A binder at this site on the YrhK domain-containing protein from Paenibacillus faces a mixed chemical problem. The surface is mostly helical, with acidic and basic side chains interspersed among leucines and an isoleucine. Covering nonpolar groups is generally favorable, but burying the charges beside them is costly unless they find partners.

Target sequence: MKVYNKHYIKACESFLYMTTDDIIARQLRSENRLLVNEYLVKIGTLVFMGAFFLTSNLVVPSELSFIRWSLSEIIIYIGLLYFASRSSKRCRAFSDAAEIMLQFDTEEARRTYFDEKLRHQL

Starting nanobody: EVQLVESGGGLVQPGGSLRLSCAASGFTYDDDIFSWVRQAPGKGLEWIGRIRYDGDTLYNPSLQSLVTISRDNSKNTLYLQMNSLRAEDTATYYCARREYGYYARRYWGQGTTVTVSS

The predicted pose of the binder on its target:
């Protein structure tokens, strides 16, 4: 039996009461956020590399100041990666849930699928 | 322009296995999604599953035990492995590609025909 991601199950549950057009719109928003998250990481990585280069080579007068600045830069970058990862996980779950729910023509079919396959995993 | 060419279809006996290929030509992006869809004679389109660039797969719940989708990013090729084929799996199988994001476009191949018969 396949164990589904909690976000996926919640997304499927939320789609039970939506029209097909609303599900499509939600899918598109989730996919756009995934793209935005990818660019956020790429741009953030370039900014981090530049900041770390400056800290290492041009700006910092002491060893202690270097340690403090470098740790701050690393912490901020790790926070960015964590945020983008968590946001992307949720958005992928919503996109996947929409893809499956759009295979069903009626609200009743979606509810039947959810009740049979997913509800017991809440 | 992106073009998708399916291959590997043909006649297979019930219980047999078959692997279909979809070669993508043209420029592709890391965020593209590839999918397989089939259409039995006289029936509507049935979505089989999709694979993301990182290899993450999602399948139609009714077909999940019978199919496996994979991809080779170096060859820009998508694969569909089908096992334990039955007569109801007789269909034209299409490869599709869509772009991520707000202005997503879909691209379709010409299809490859699979016939499951004794």
């Amino acid at each position: 039996m396949k164990v589904y991601n909690k976000h996926y199950i919640k997304a499927c549950e939320s789609f039970l009461y939506m029209t097909t057009d609303d599900i499509i719109a939600r899918q598109l928003r989730s996919e756009n956020r995934l793209l935005v998250n990818e660019y956020l990481v790429k741009i953030g990585t370039l900014v981090f590399m530049g900041a770390f280069f400056l800290t290492s080579n041009l700006v910092v007068p002491s060893e202690l100041s270097f340690i403090r600045w470098s740790l701050s830069e690393i912490i901020i970058y790790i926070g960015l990666l964590y945020f983008a990862s968590r946001s992307s996980k949720r958005c992928r779950a919503f996109s996947d849930a929409a893809e499956i729910m759009l295979q069903f023509d009626t609200e009743e079919a979606r509810r039947t699928y959810f009740d049979e396959k997913l509800r017991h995993q809440l | 322009e992106v073009q998708l060419v399916e291959s590997g279809g043909g006649l297979v006996q019930p219980g047999g296995s078959l692997r279909l290929s979809c070669a993508a030509s043209g420029f592709t992006y890391d965020d593209d999604i590839f999918s397989w869809v089939r259409q039995a004679p006289g029936k509507g389109l049935e979505w089989i599953g999709r694979i993301r660039y990182d290899g993450d797969t999602l399948y139609n719940p009714s077909l999940q035990s019978l199919v496996t989708i994979s991809r080779d990013n170096s060859k820009n090729t998508l694969y569909l492995q089908m096992n334990s084929l039955r007569a109801e799996d007789t269909a034209t199988y299409y490869c599709a590609r869509r772009e991520y994001g707000y202005y997503a476009r879909r691209y379709w191949g010409q299809g490859t025909t699979v016939t499951v018969s004794s």

All structures and binding effects described here were computed, and none was measured. Each variant was compared with the reference, the best design up to that point. Numbering is sequential along each chain rather than by an antibody scheme, and residues belong to the binder unless marked as the target's.

## Variant 1

Variant D30→L/R52→W had lower predicted target affinity than the starting design. It exchanged charges in the binding loops CDR1 and CDR2 for hydrophobic side chains. Neither design could be placed reliably on the target, so contacts could not explain the loss.

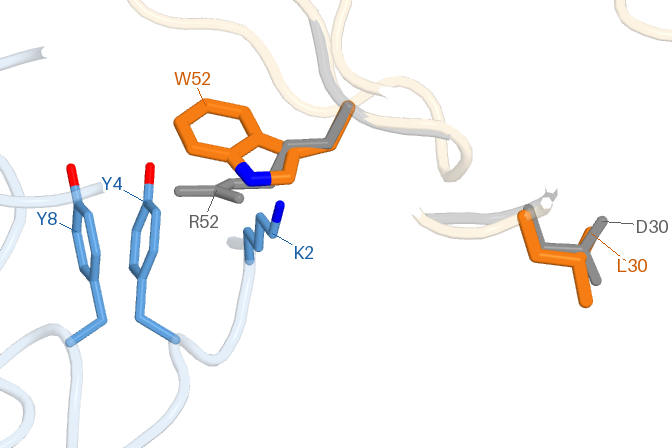
D30→L/R52→W near target K2, Y4 and Y8, with the old binder laid onto the new pose, old side chains gray, new ones orange and target residues blue. Dashes in these pictures mark polar contacts in a single prediction; the text follows the consensus of the predictions, so the two can differ.

## Variant 2

With R52→Y/L58→I, the binder's hold on the target was predicted to loosen. These CDR2 replacements removed a positive charge and reshaped an aliphatic side chain, but the binding geometry stayed uncertain.

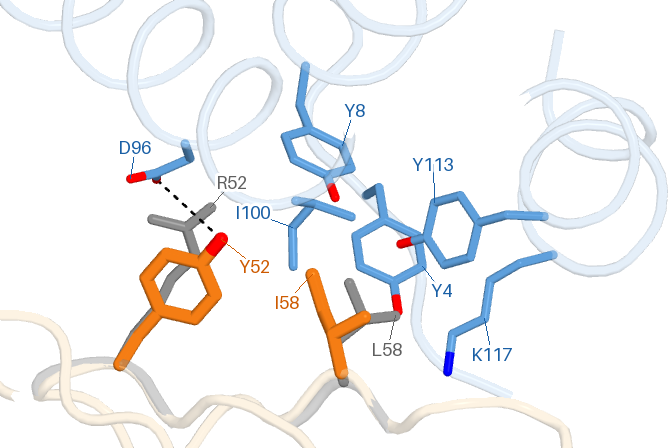
R52→Y/L58→I near target Y4, Y8, D96 and I100, with the old binder laid onto the new pose.

## Variant 3

With I33→T/L58→I/Y100→P, the modelled association seemed to deteriorate. Proline restricts the backbone and may have constrained CDR3, but every binding loop changed at once and no dependable pose emerged.

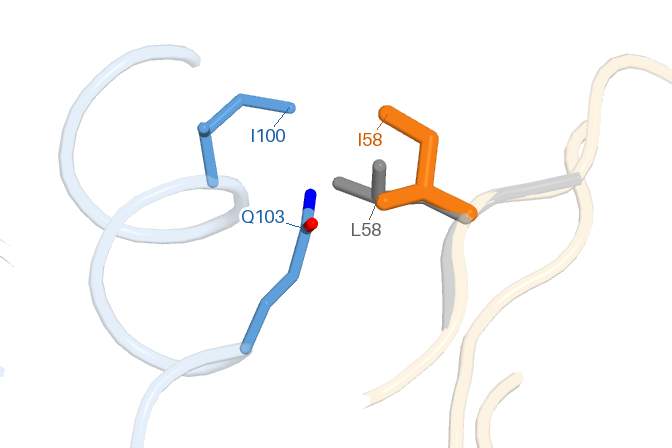
L58→I near target I100 and Q103, with the old binder laid onto the new pose.

## Variant 4

Variant E99→G had lower predicted affinity than the reference. Glycine removed an acid from CDR3 and allowed more backbone freedom, without settling the binder on the target. The starting design remained the reference.

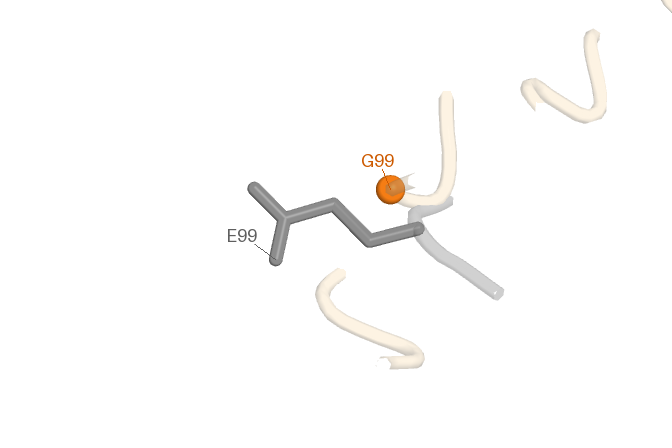
E99→G, with the old binder laid onto the new pose and no target residue close enough to draw.

## Variant 5

With Y29→F/D31→S/E99→G, the predicted hold tightened, and this variant became the reference. A credible pose appeared, in which S31 of CDR1 hydrogen-bonded to target E38, while F29 and G99 made no lasting contact.

An aspartate at 31 might have repelled that glutamate, although the gain cannot be assigned to one replacement. E99→G had lost on its own, so a replacement that fails alone can still belong to a successful combination.

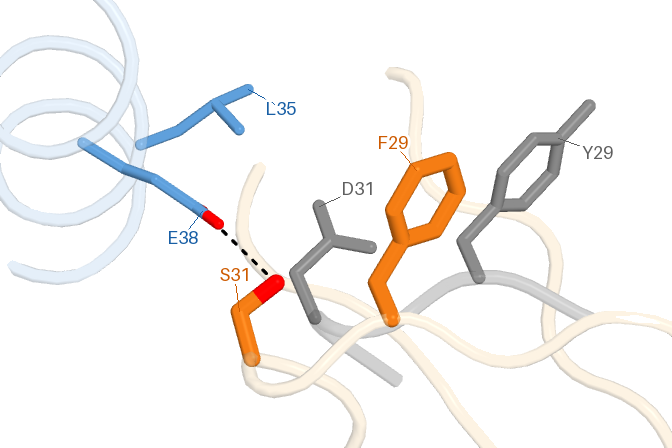
Y29→F/D31→S with target L35 and E38.

## Variant 6

With D30→L/Y100→L, the modelled association seemed to improve, and both replacements were carried forward. D30 had made no stable contact, whereas L30 grazed target E38 and K42. In CDR3, Y100 had rested against target E31 and L34, and the smaller leucine kept only the E31 contact. Elsewhere, L58 gained packing against target E99. Shedding another acid near an acidic surface, or a better overall fit, may have helped.

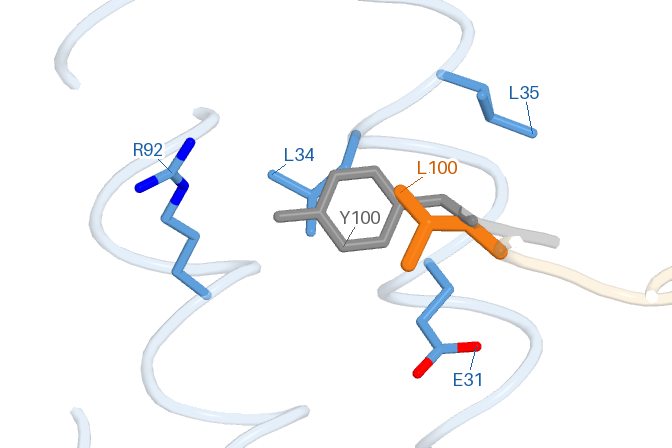
Y100→L with target E31, L34, L35 and R92.

## Variant 7

Variant R50→L/R98→T/Y102→N had far lower predicted affinity and no reliable placement. In the reference, R50 of CDR2 formed a salt bridge with target D96, and R98 of CDR3 paired with target E31 and E99. Y102 lay against target L28 and N32, with a backbone hydrogen bond to the latter. Removing both charges and the ring probably stripped away too much support.

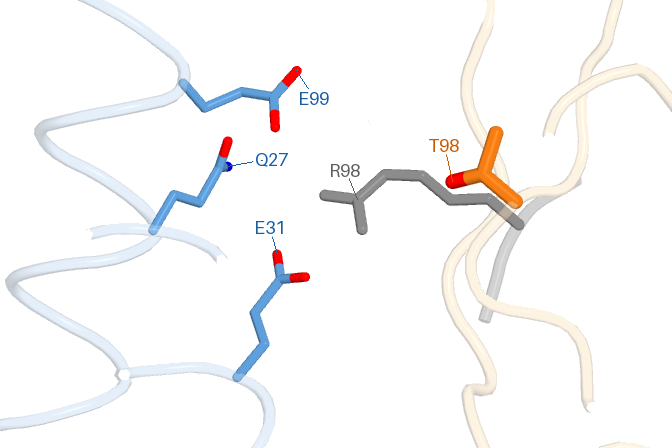
R98→T near target Q27, E31 and E99, with the variant laid onto the earlier pose.

## Variant 8

With L30→M/Y59→A, the predicted hold was essentially unchanged, and the reference stayed. Methionine brushed target E38 and K42 as leucine had, and position 59 in CDR2 only skimmed target I100 with either side chain. Such marginal contacts appeared to tolerate change.

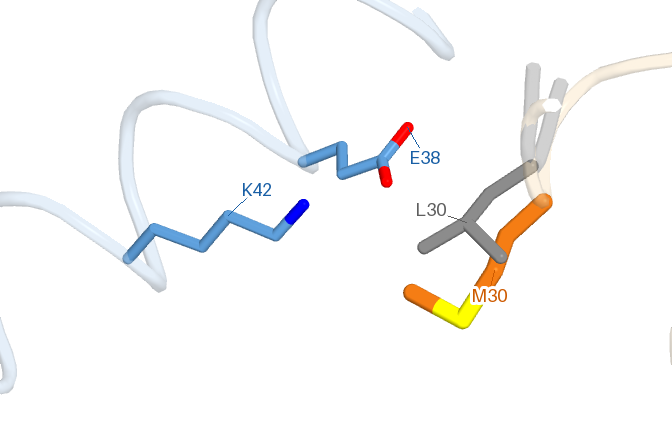
L30→M with target E38 and K42.

## Variant 9

With S31→F/D54→Y/L100→H, the modelled association seemed to deteriorate sharply, and the pose became uncertain. D54 in CDR2 had formed a salt bridge with target R92, which tyrosine cannot reproduce. Phenylalanine added bulk where serine had lightly touched target L35 and E38, and a polar histidine replaced the leucine against target E31. Any of these could have contributed.

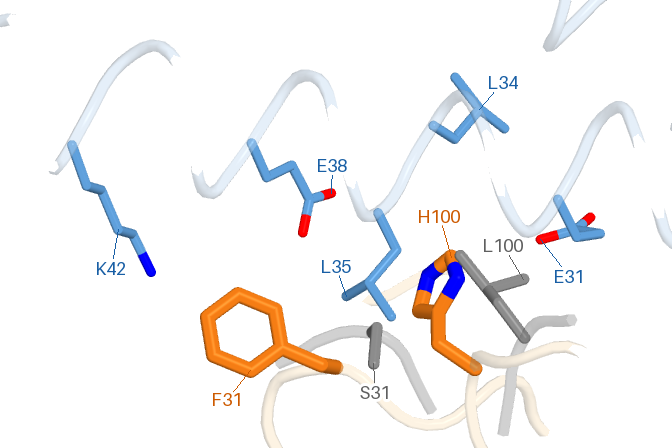
S31→F/L100→H with target E31, L34, L35, E38 and K42.

## Variant 10

Variant L100→F/Y102→I had lower predicted affinity than the reference. Neither new side chain engaged the target steadily, so these positions lost their contacts with target L28, E31 and N32. R98 also lost its salt bridge to target E31, and R52 its packing against target R92. New salt bridges, from R52 to target E31 and from D56 to target R92, apparently did not compensate.

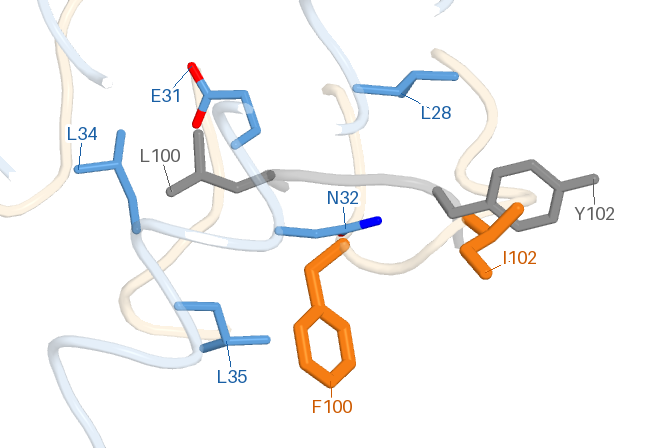
L100→F/Y102→I with target L28, E31, N32, L34 and L35.

## Variant 11

With R52→Y/L58→I, the predicted hold was about the same, and neither replacement was kept. R52 had paired with target D96 while lying against the like-charged target R92. Tyrosine packed against both and hydrogen-bonded to the aspartate, while I58 exchanged contact with target E99 for target Y8.

R50 gained a salt bridge to target E31 and hydrogen bonds to target S95, but R98 lost its bridge to target E99. Gains and losses may have cancelled.

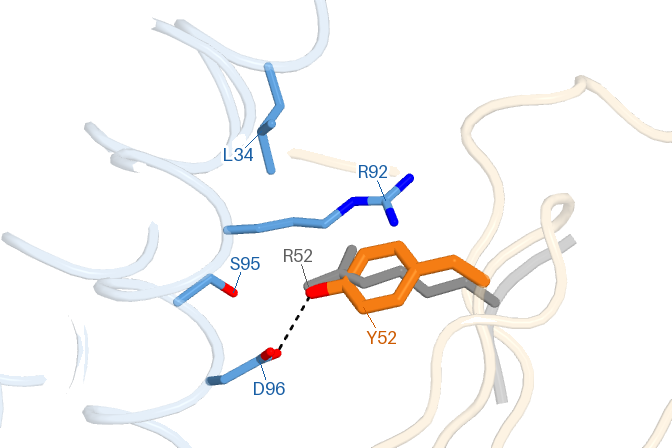
R52→Y with target L34, R92, S95 and D96.

## Variant 12

With R52→S/D56→T/R98→S, the modelled association seemed to deteriorate greatly, leaving no trustworthy pose. The replacements removed like-charge pairings, R52 with target R92 and D56 with target D96. They also removed the arginines that bridged to target E31, D96 and E99, which probably cost more than the relief was worth.

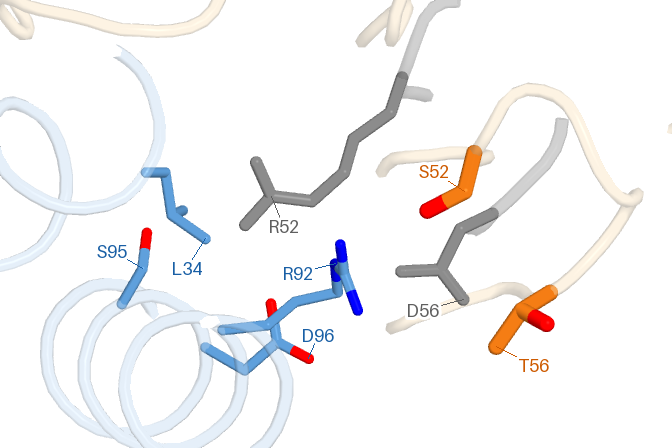
R52→S/D56→T with target L34, R92, S95 and D96.

## Variant 13

Variant R52→W had higher predicted affinity and became the reference. Tryptophan spread across target L34, R92, S95 and D96, replacing the salt bridge to that aspartate with a hydrogen bond. R50 gained hydrogen bonds to the side chain and backbone of target S95 and packed against target E99, although R98 lost its bridge to that glutamate.

Here a single replacement earned the credit. The indole probably suited this spot because it offers a broad face and a hydrogen-bond donor without repelling target R92. The same replacement had been part of losing variant 1, which suggests that its value depended on the surrounding sequence.

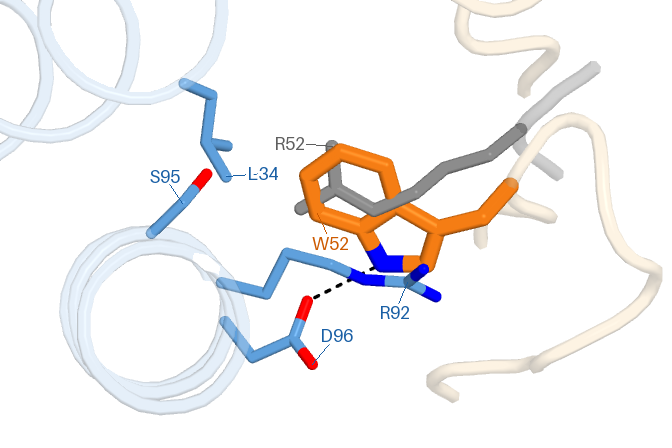
R52→W with target L34, R92, S95 and D96.

## Variant 14

With L58→I, the predicted hold was essentially unchanged, and leucine was retained. Both isomers packed against target D96 and I100, with leucine also reaching target E99 and isoleucine target Y8. This looked like an even trade.

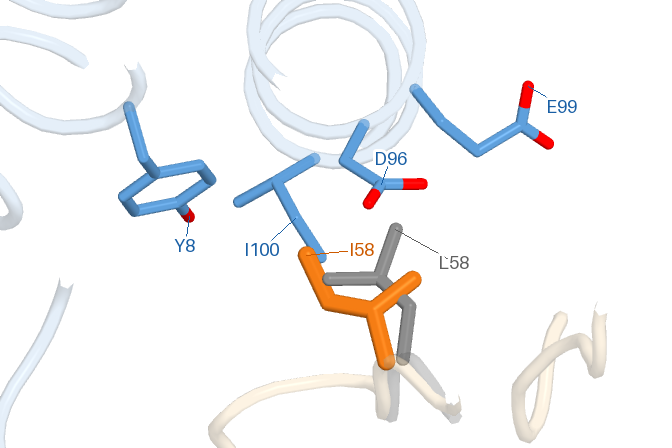
L58→I with target Y8, D96, E99 and I100.

## Variant 15

With W52→L/R98→K, the modelled association seemed to deteriorate. Lysine preserved the salt bridge to target E31, but leucine reached only target R92 and could not hydrogen-bond to target D96. R50 also lost its bonds to target S95 and its packing against target E99. The contacts pointed to position 52, though a cost from lysine could not be excluded.

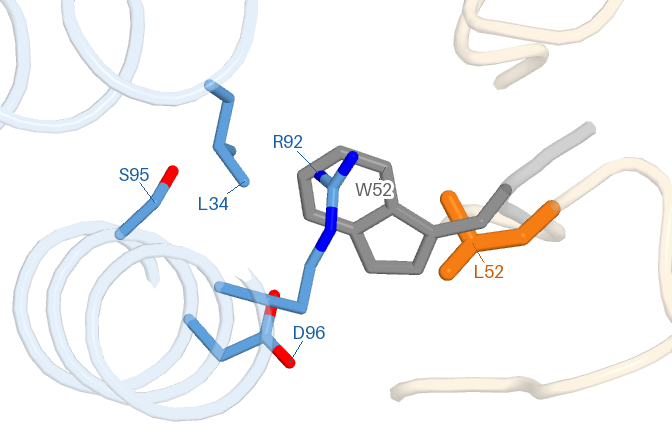
W52→L with target L34, R92, S95 and D96.

## Variant 16

Variant F34→L/W52→Y/L58→I had lower predicted affinity than the reference. Tyrosine kept the hydrogen bond to target D96 but no longer covered target L34 or S95, while R50 gained a salt bridge to target E31. Since L58→I alone had been neutral, the smaller ring was a plausible cause. Binder position 34 in CDR1 made no persistent target contact in either form, but could have acted indirectly.

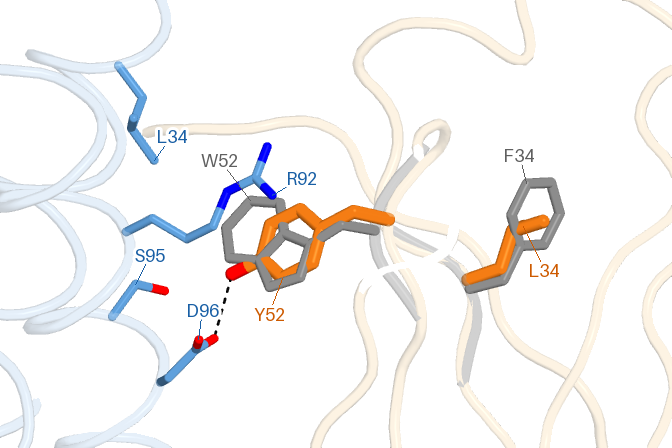
F34→L/W52→Y with target L34, R92, S95 and D96.

## Variant 17

With W52→D/G101→Y, the predicted hold loosened and the pose shifted. Aspartate, an unlikely partner for target D96, kept none of the tryptophan's contacts. G101 in CDR3 had made a backbone hydrogen bond to target E31, whereas tyrosine bonded to target E99. R50 lost its bonds to target S95, and new contacts elsewhere with target K2, R92 and Q103 apparently fell short of making up the difference.

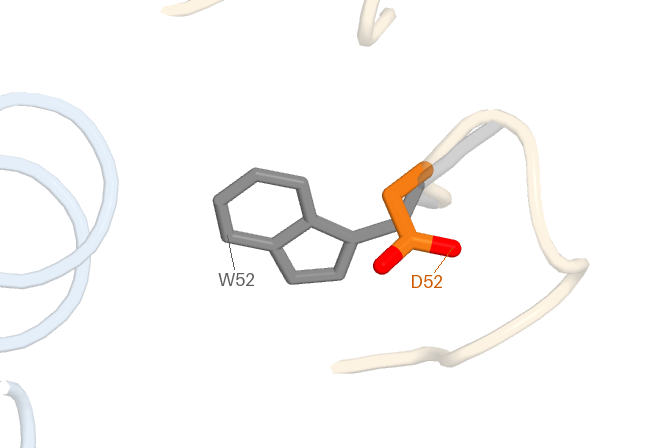
W52→D, with the old binder laid onto the new pose and no target residue close enough to draw.

## Variant 18

With S31→D/W52→R/L100→F, the modelled association seemed to deteriorate severely. Arginine formed salt bridges with target E31 and D96 but again sat beside target R92, and R50 lost its bonds to target S95. L100, which in this reference lay against target E31, L34 and L35, gave way to a ring that met only the last. D31 lost serine's light contact with target E38. Lost packing and charge repulsion probably outweighed the added salt bridges.

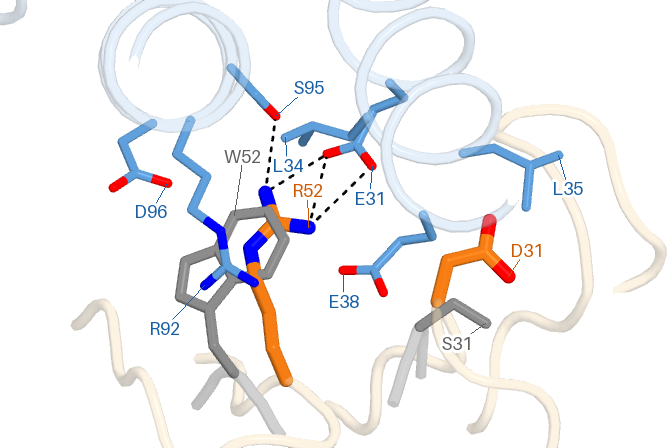
S31→D/W52→R with target E31, L35, E38, R92, S95 and D96.

## Variant 19

Variant L100→D had far lower predicted affinity and could no longer be placed with confidence. Leucine had covered target E31, L34 and L35. An aspartate there would face a like charge and shed water beside nonpolar side chains, a likely reason why one replacement cost so much.

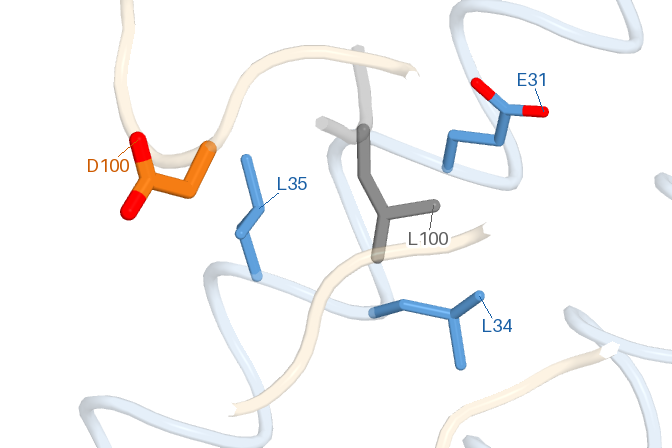
L100→D near target E31, L34 and L35, with the variant laid onto the earlier pose.

## The resulting design

The best design was variant 13, carrying Y29→F/D30→L/D31→S/R52→W/E99→G/Y100→L. It was predicted to bind far better than the start, with moderate confidence in the modelled interface.

Final sequence: EVQLVESGGGLVQPGGSLRLSCAASGFTFLSDIFSWVRQAPGKGLEWIGRIWYDGDTLYNPSLQSLVTISRDNSKNTLYLQMNSLRAEDTATYYCARRGLGYYARRYWGQGTTVTVSS

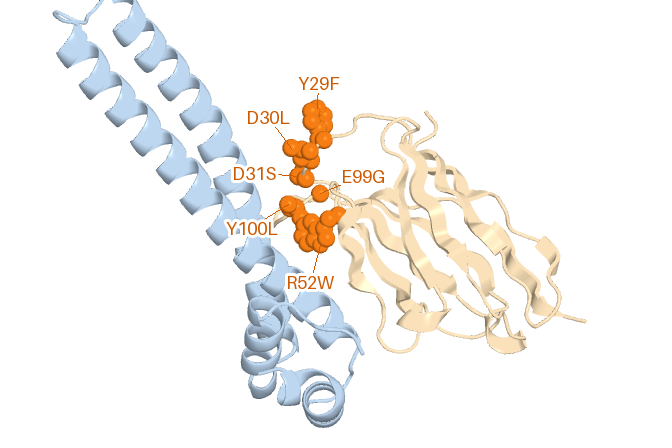
The whole final complex, with the target pale blue, the binder pale orange and side chains that differ from the start as orange spheres.

## What this target wants

The predictions favored an interface carried by CDR2 and CDR3. At 52 they preferred tryptophan, whose large neutral ring covered target L34, R92 and S95 and hydrogen-bonded to target D96. At 100 they favored leucine against target E31, L34 and L35, followed by G101 bonding through the backbone to target E31 and an aromatic Y102 against target L28 and N32.

Complementary charges surrounded this packing: R50 with target D96 and E99, R98 with target E31, and D54 and D56 with target R92. Like 101 and 102, these positions were changed only in combinations, so their individual weights remained uncertain. Leucine or isoleucine served at 58 against target I100, a residue also contacted by the untested framework residues W47 and P61. Peripheral positions 30 and 59 tolerated some change.

The predictions argued most clearly against an acid at 100. They also disfavored combinations that put a charged or smaller side chain in place of W52, placed a ring at 100, added bulk or an acid at 31, or removed the positive charges at 50 and 98.